L-ectoine synthase is a bacterial enzyme that closes the ring of ectoine, a small molecule that protects cells from salt stress. The site considered here is a patch of beta strands and neighbouring loops, offering exposed backbone, some hydrophobic side chains and several acidic ones. The binder is a 124-residue nanobody. Every structure and binding outcome below is a computational prediction, and none has been measured.

Target sequence: MIVVDKNDLLGTARDAAGPGWSSLRLLVKSDGMGFSMTETKVMPGTVLDLEYKHHIEACYCLSGSGRIVETDTGVEHVITPGVLYAPNAHDAHQVIVEGDVPFHLICVFSPALQGDEVHGPDGSYASS

Starting nanobody: QVQLVESGGGLVQPGGSLRLSCAASGFTFSKRDMAWFRQAPGKEREGVSWLDRDDSMKTYVDSVKDRFTISRHNANNTVYLQMNMLKPEDTAIYYCAADKASSLTRWSEENLYWGQGTQVTVSS

The predicted pose of the binder on its target:
Amino acid sequence: MIVVDKNDLLGTARDAAGPGWSSLRLLVKSDGMGFSMTETKVMPGTVLDLEYKHHIEACYCLSGSGRIVETDTGVEHVITPGVLYAPNAHDAHQVIVEGDVPFHLICVFSPALQGDEVHGPDGSYASS
Amino acid sequence: QVQLVESGGGLVQPGGSLRLSCAASGFTFSKRDMAWFRQAPGKEREGVSWLDRDDSMKTYVDSVKDRFTISRHNANNTVYLQMNMLKPEDTAIYYCAADKASSLTRWSEENLYWGQGTQVTVSS
Repeated sequence: MIVVDKNDLLGTARDAAGPGWSSLRLLVKSDGMGFSMTETKVMPGTVLDLEYKHHIEACYCLSGSGRIVETDTGVEHVITPGVLYAPNAHDAHQVIVEGDVPFHLICVFSPALQGDEVHGPDGSYASS
Repeated sequence: QVQLVESGGGLVQPGGSLRLSCAASGFTFSKRDMAWFRQAPGKEREGVSWLDRDDSMKTYVDSVKDRFTISRHNANNTVYLQMNMLKPEDTAIYYCAADKASSLTRWSEENLYWGQGTQVTVSS
């Protein structure tokens, strides 16, 4: 049985961040679920370009709002709380935060995202 | 020892283009997230763009959206910043940065390796 309190992840290797975004790694590859799960925030003033070539993804909006732009077609989707979007074909896309509050998501990846083998901390797994 | 060496800066007219390069050594490049920062005269250093180790996720500050592109070439341990449609506001020293550790929880200066910077000046 796995039980994760996100407050125990703060400040650990599972609490990843970069300019304008953060991601708490709730479940990772070493947890053996066959998928990984994150709680992710994207801040206003930040644009993300994403393409996960080896994973499919589903993201569910908890709060804030965002616009998802499919890179190949230019098609846009407005994502608000309660809406899910899923790049199920390794779709290249942009994430653009709408408004002045964080775009807050729960994201699932299959297969699980790889950990960095040189790090090996909490739930990170060596890449194959 | 870690080294990050930027090149490709210079003087360019508004609307012009430059490509910055950052050659990295002293760590496993393919296992590190990479970033570009800039510092304009009299301003604090700001994040411009970031690229994850897997080349799956890129970020940009809104002011450079659709003008700047970050990329990496792991075979030669190099990260690039392609800067198009340059504006006077882009005038700054541009710094290459790399994540020191796997467990960065705050994107802060003490947790990054830094290059020495390259000057970009956009002026007519």

Residues are numbered sequentially along each chain, without an antibody numbering scheme. In the starting model, CDR2 and the adjoining framework lie along a target strand, with the nanobody's S56, K58, Y60 and D62 making backbone hydrogen bonds to the target's E51, D49, V47 and G45, respectively. Nearby, the nanobody's W50 rests on the target's P19 and W21. From CDR3, W107 lies against the target's G18 and P19, and R106 forms a salt bridge with its D15. Each step mutates the parent, meaning the best design so far, and is compared with it.

The first step makes K31R in CDR1 and T105S in CDR3, and scores far below the parent. K31 had only grazed the target's H119, and T105 its G11, D15 and A17. Both mutations are conservative, yet the variant has no reliable pose, and such faint contacts do not explain why.

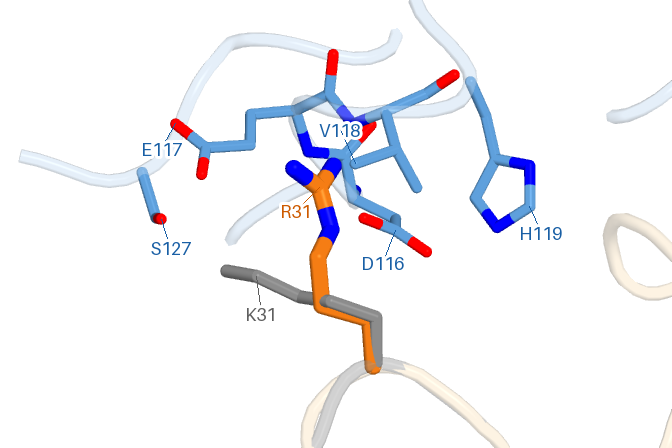
K31R overlaid on the parent's pose near the target's D116 to H119, with the old side chain gray, the new one orange and target residues blue. Each close-up shows one of several predicted models, with close polar atoms joined by dashes; the text follows the consensus of the predictions, so the two can differ.

Next, K31I with S102I gives a much poorer predicted binder. Both original residues, one in CDR1 and one in CDR3, brush the target's H119. Isoleucine may be ill suited to this polar edge, but no dependable pose emerges to test that idea.

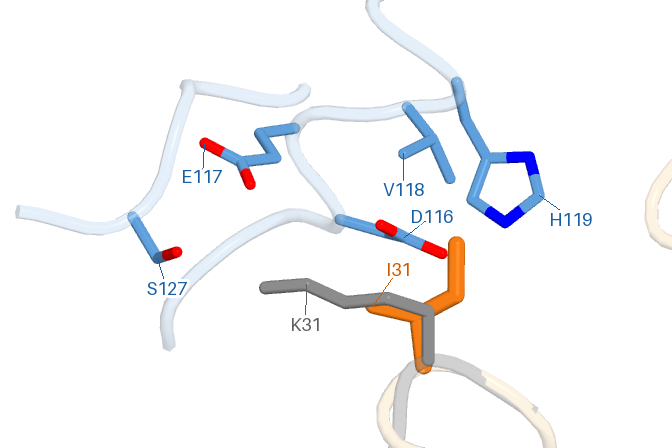
K31I laid onto the parent's pose, beside the target's E117, V118 and H119.

With W50Q and T105I, the modelled interaction gets much weaker. The variant cannot be placed with confidence. Glutamine lacks the broad ring that W50 lays against the target's P19 and W21, a plausible cost, although the change at 105 could also contribute.

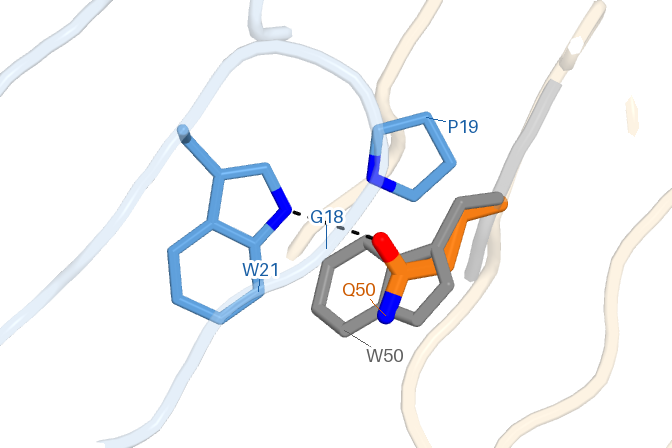
W50Q with the target's G18, P19 and W21.

D55S, S56D and T105G together score far below the parent. Binder residue 55 had lightly touched the target's E51, while 56 paired with that residue's backbone and leaned on Y52. The mutations move a negative charge onto the paired strand and may loosen CDR3, but the pose is too uncertain to separate these effects.

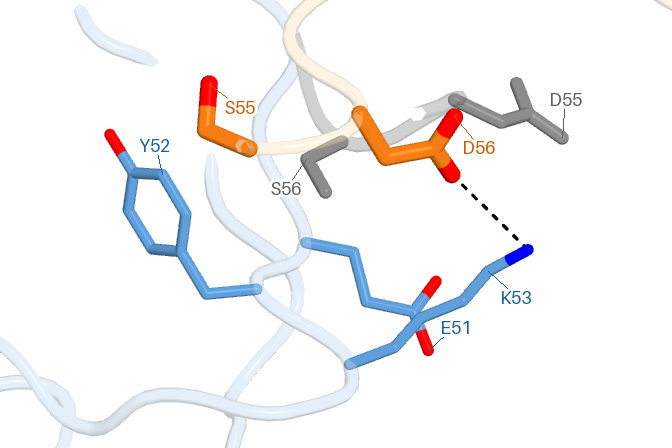
S56D and D55S near the target's E51, Y52 and K53.

The combination of S56D, S102G and R106L is a poorer predicted binder. D56 keeps the contacts with the target's E51 and Y52 and adds a salt bridge to K53, which also gains a hydrogen bond involving the backbone of binder D55. In CDR3, however, G102 loses the light touch on H119, and L106 gives up the salt bridge to D15. That loss may outweigh the gains.

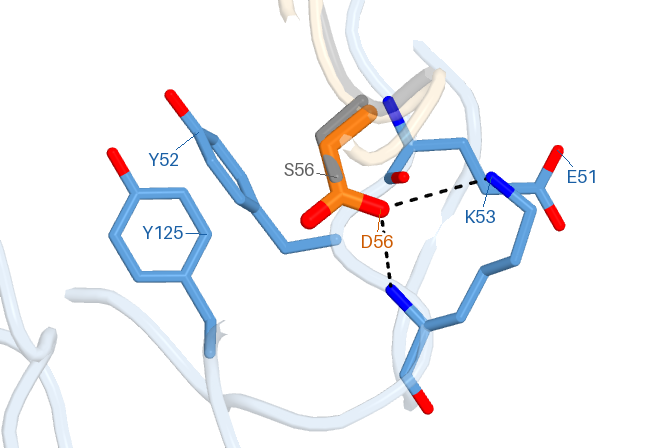
S56D among the target's E51, Y52, K53 and Y125.

Pairing K31S with R53Y in CDR2 makes the modelled interaction much weaker, leaving no trustworthy pose. Both original residues barely reach the target's H119. Removing their positive charges might matter near the target's acidic D116 and E117, though neither had formed a salt bridge there.

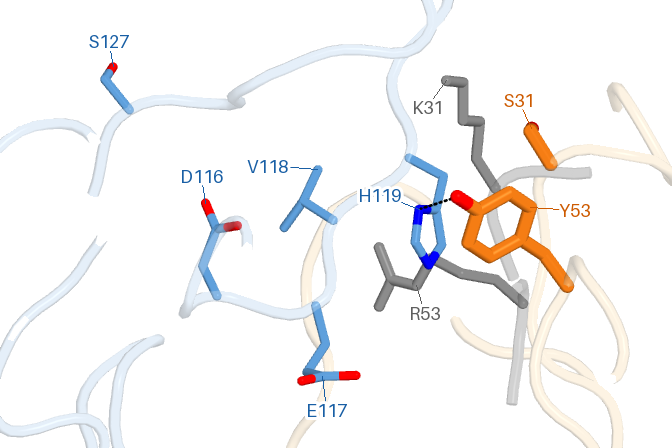
R53Y and K31S beside the target's loop from D116 to H119.

S56I, K58N and W107A yield a far poorer predicted binder. The variant finds no settled placement. The backbone bonds from binder positions 56 and 58 could in principle survive new side chains, but the packing on the target's Y52 and D49 may not. Alanine also removes the ring that covered G18 and P19, so several explanations compete.

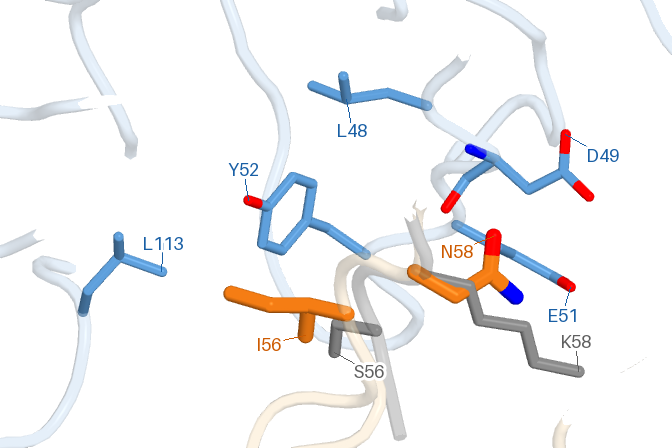
S56I and K58N overlaid on the parent's pose, near the target's L48, D49, E51 and Y52.

The next variant carries R32Y, S102L and W107E, and it scores far below the parent. R32 in CDR1 had no stable contact, and S102 only skimmed the target's H119. Putting a charged glutamate where W107 met the nonpolar G18 and P19 is the likeliest problem, an inference made without a reliable pose.

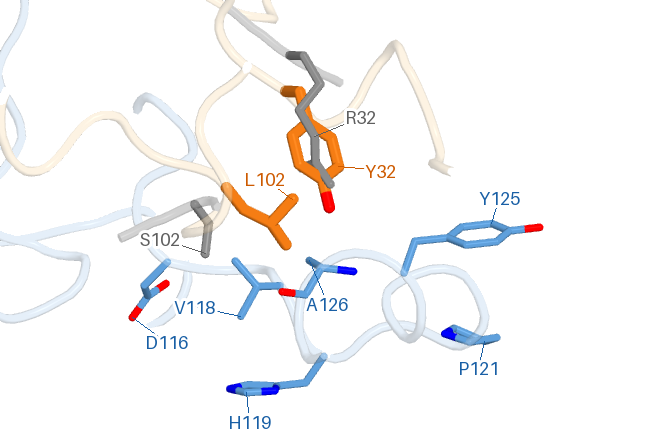
S102L and R32Y near the target's D116, V118, H119 and Y125.

With R53Y, S103G and T105S, the modelled interaction gets weaker. Y53 brushes the target's G115 instead of H119, and G103 grazes T12, where serine had no steady partner. S105 gains a backbone hydrogen bond to A17, and the nanobody's W50 adds packing on G18. These apparent gains do not account for the decline.

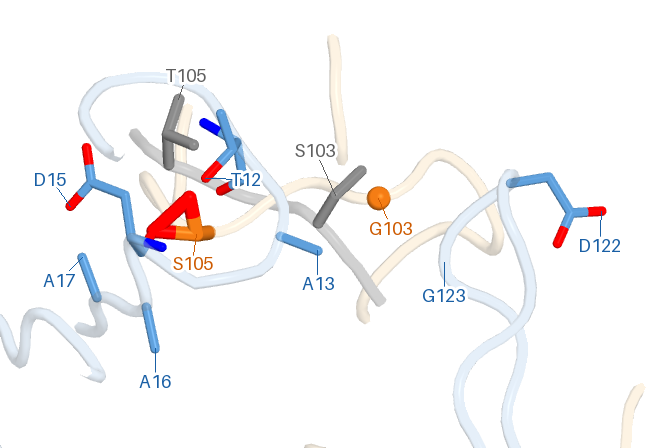
T105S and S103G with the target's T12, A13 and D15 to A17.

Changing both interface tryptophans, through W50V and W107L, produces a much poorer predicted binder. No convincing pose remains. The replacements are still hydrophobic but smaller, which suggests that the surface around the target's P19 needs a broad, flat partner. Proline often stacks well against aromatic rings.

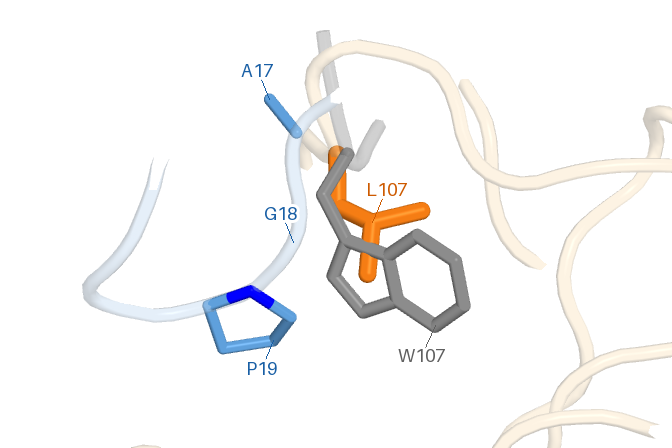
W107L next to the target's A17, G18 and P19.

S56N with S102E scores far above the parent. N56 preserves the backbone bond to the target's E51 and the packing on Y52, while E102 makes no lasting contact. Elsewhere, the nanobody's R106 now packs against A17. The mutations may help CDR3 settle, but the contacts say little about so large a gain, and neither mutation can be credited alone. Both are carried forward in the new parent.

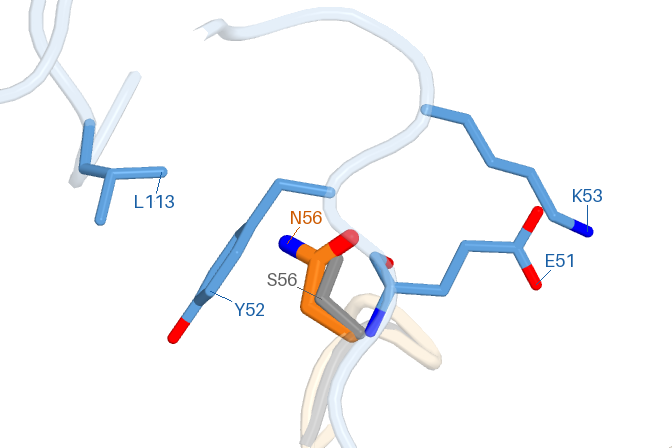
S56N with the target's E51, Y52, K53 and L113.

On this background, D55W and L104R make the modelled interaction much weaker. W55 loses the aspartate's light contact with the target's E51 and finds nothing to pack on. R104 in CDR3 only grazes D116, despite their opposite charges. The pose shifts and the nanobody's R106 comes off A17, suggesting that the larger side chains disturb the fit.

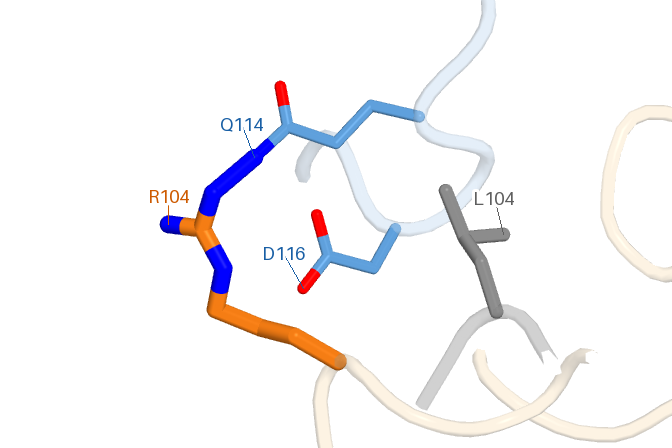
L104R near the target's Q114 and D116, with the old binder laid onto the new pose.

E102Y plus S103T is a poorer predicted binder than the parent. Both positions gain contact: Y102 packs on the target's V118, and T103 brushes A13. But the nanobody moves, breaking R106's salt bridge to D15 and W107's backbone bond to A17. The new packing seems to come at the expense of more useful interactions.

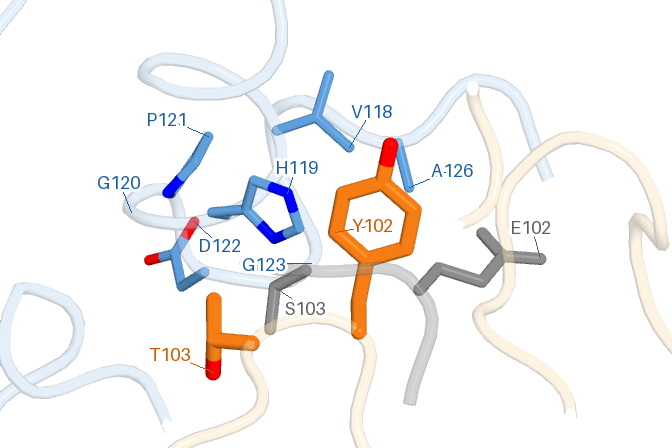
E102Y and S103T near the target's stretch from V118 to G123.

D55S, N56T and L104S together score above the parent. T56 maintains the backbone bond to the target's E51 and the packing on Y52, and neither new serine has a steady contact. The pose shifts and the nanobody's R106 loses its packing on A17, so that contact is evidently dispensable. Replacing a possibly exposed leucine with serine may help, but the contacts do not establish a cause. This variant becomes the parent.

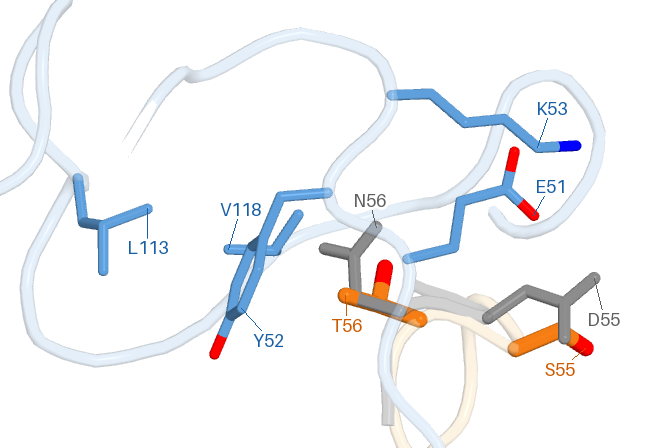
N56T and D55S with the target's E51, Y52, K53 and V118.

With W50Y, D54L and T105L, the modelled interaction gets weaker. Y50 still covers the target's P19 and W21, but L54 in CDR2 loses the aspartate's packing on H119. In this parent, T105 hydrogen bonds to the backbone of A13 and packs against it. Leucine, which has no hydroxyl, loses those contacts while keeping the ones to A16, A17 and D116. The nanobody's W107 gains packing on G18, while its K58 stops packing on D49. The lost contacts plausibly dominate.

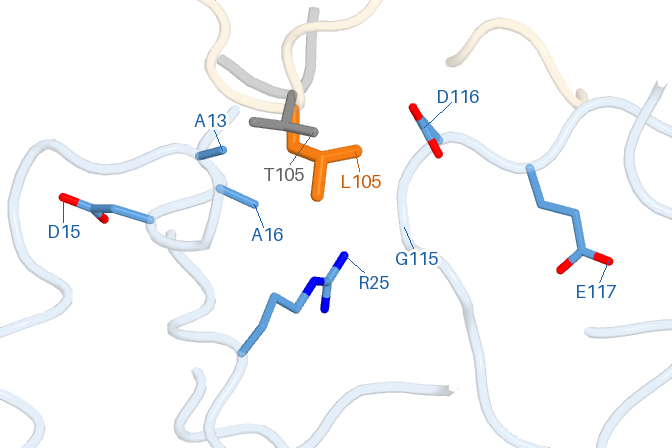
T105L among the target's A13, D15, A16 and D116.

D52N in CDR2, with E102D and S103G in CDR3, scores far below the parent. None of these positions holds a steady target contact before or after. Still, the pose shifts, costing binder K58 its packing on D49 and T105 its hydrogen bond to A13. The binder's K65 also moves away from the like-charged R67 of the target, but any relief is insufficient. The mutated residues may support the loop shapes that position their neighbours.

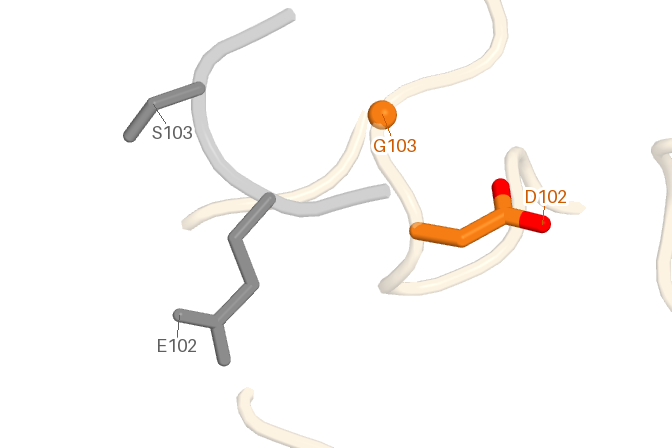
S103G and E102D, with the old binder laid onto the new pose and no target residue close enough to draw.

The best design overall is the one made by D55S, N56T and L104S. It differs from the start by D55S, S56T, S102E and L104S, has a confidently modelled interface, and is a far better predicted binder.

Final nanobody: QVQLVESGGGLVQPGGSLRLSCAASGFTFSKRDMAWFRQAPGKEREGVSWLDRDSTMKTYVDSVKDRFTISRHNANNTVYLQMNMLKPEDTAIYYCAADKAESSTRWSEENLYWGQGTQVTVSS

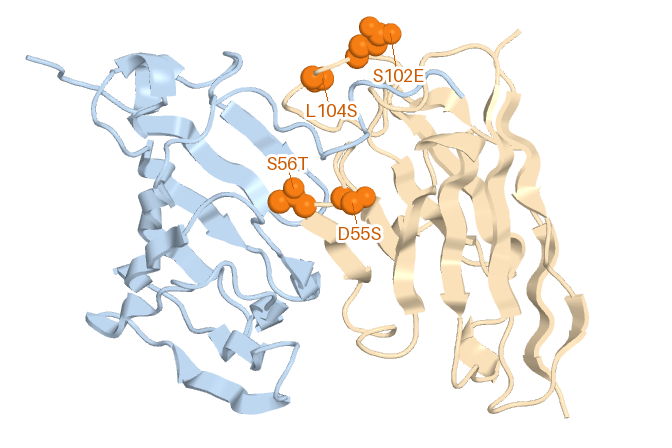
The whole final complex, with the target pale blue, the nanobody pale orange and the side chains that differ from the start as orange spheres.

For this target, the predictions favor a binder that pairs its backbone with the strand from G45 to E51, here through positions 56, 58, 60 and 62. Position 56 does well with a compact, neutral polar residue, asparagine or threonine, against the target's Y52. Binder M57 and T59 add packing on the target's W21, L50 and L48. Around the target's P19, the favored designs keep broad aromatic rings, with tryptophan at both 50 and 107. They also keep threonine at 105 to hydrogen bond with A13, arginine at 106 to meet D15, and aspartate at 54 against H119.

At the margins, the predictions favor the polar combination of binder S55, E102 and S104, although none makes a steady contact. They argue against shrinking the tryptophans, removing R106's charge, or adding bulk at the edge that displaces CDR3 from the target's A13 to A17. Because every mutation was tried alongside others, these preferences are best read as patterns across whole designs.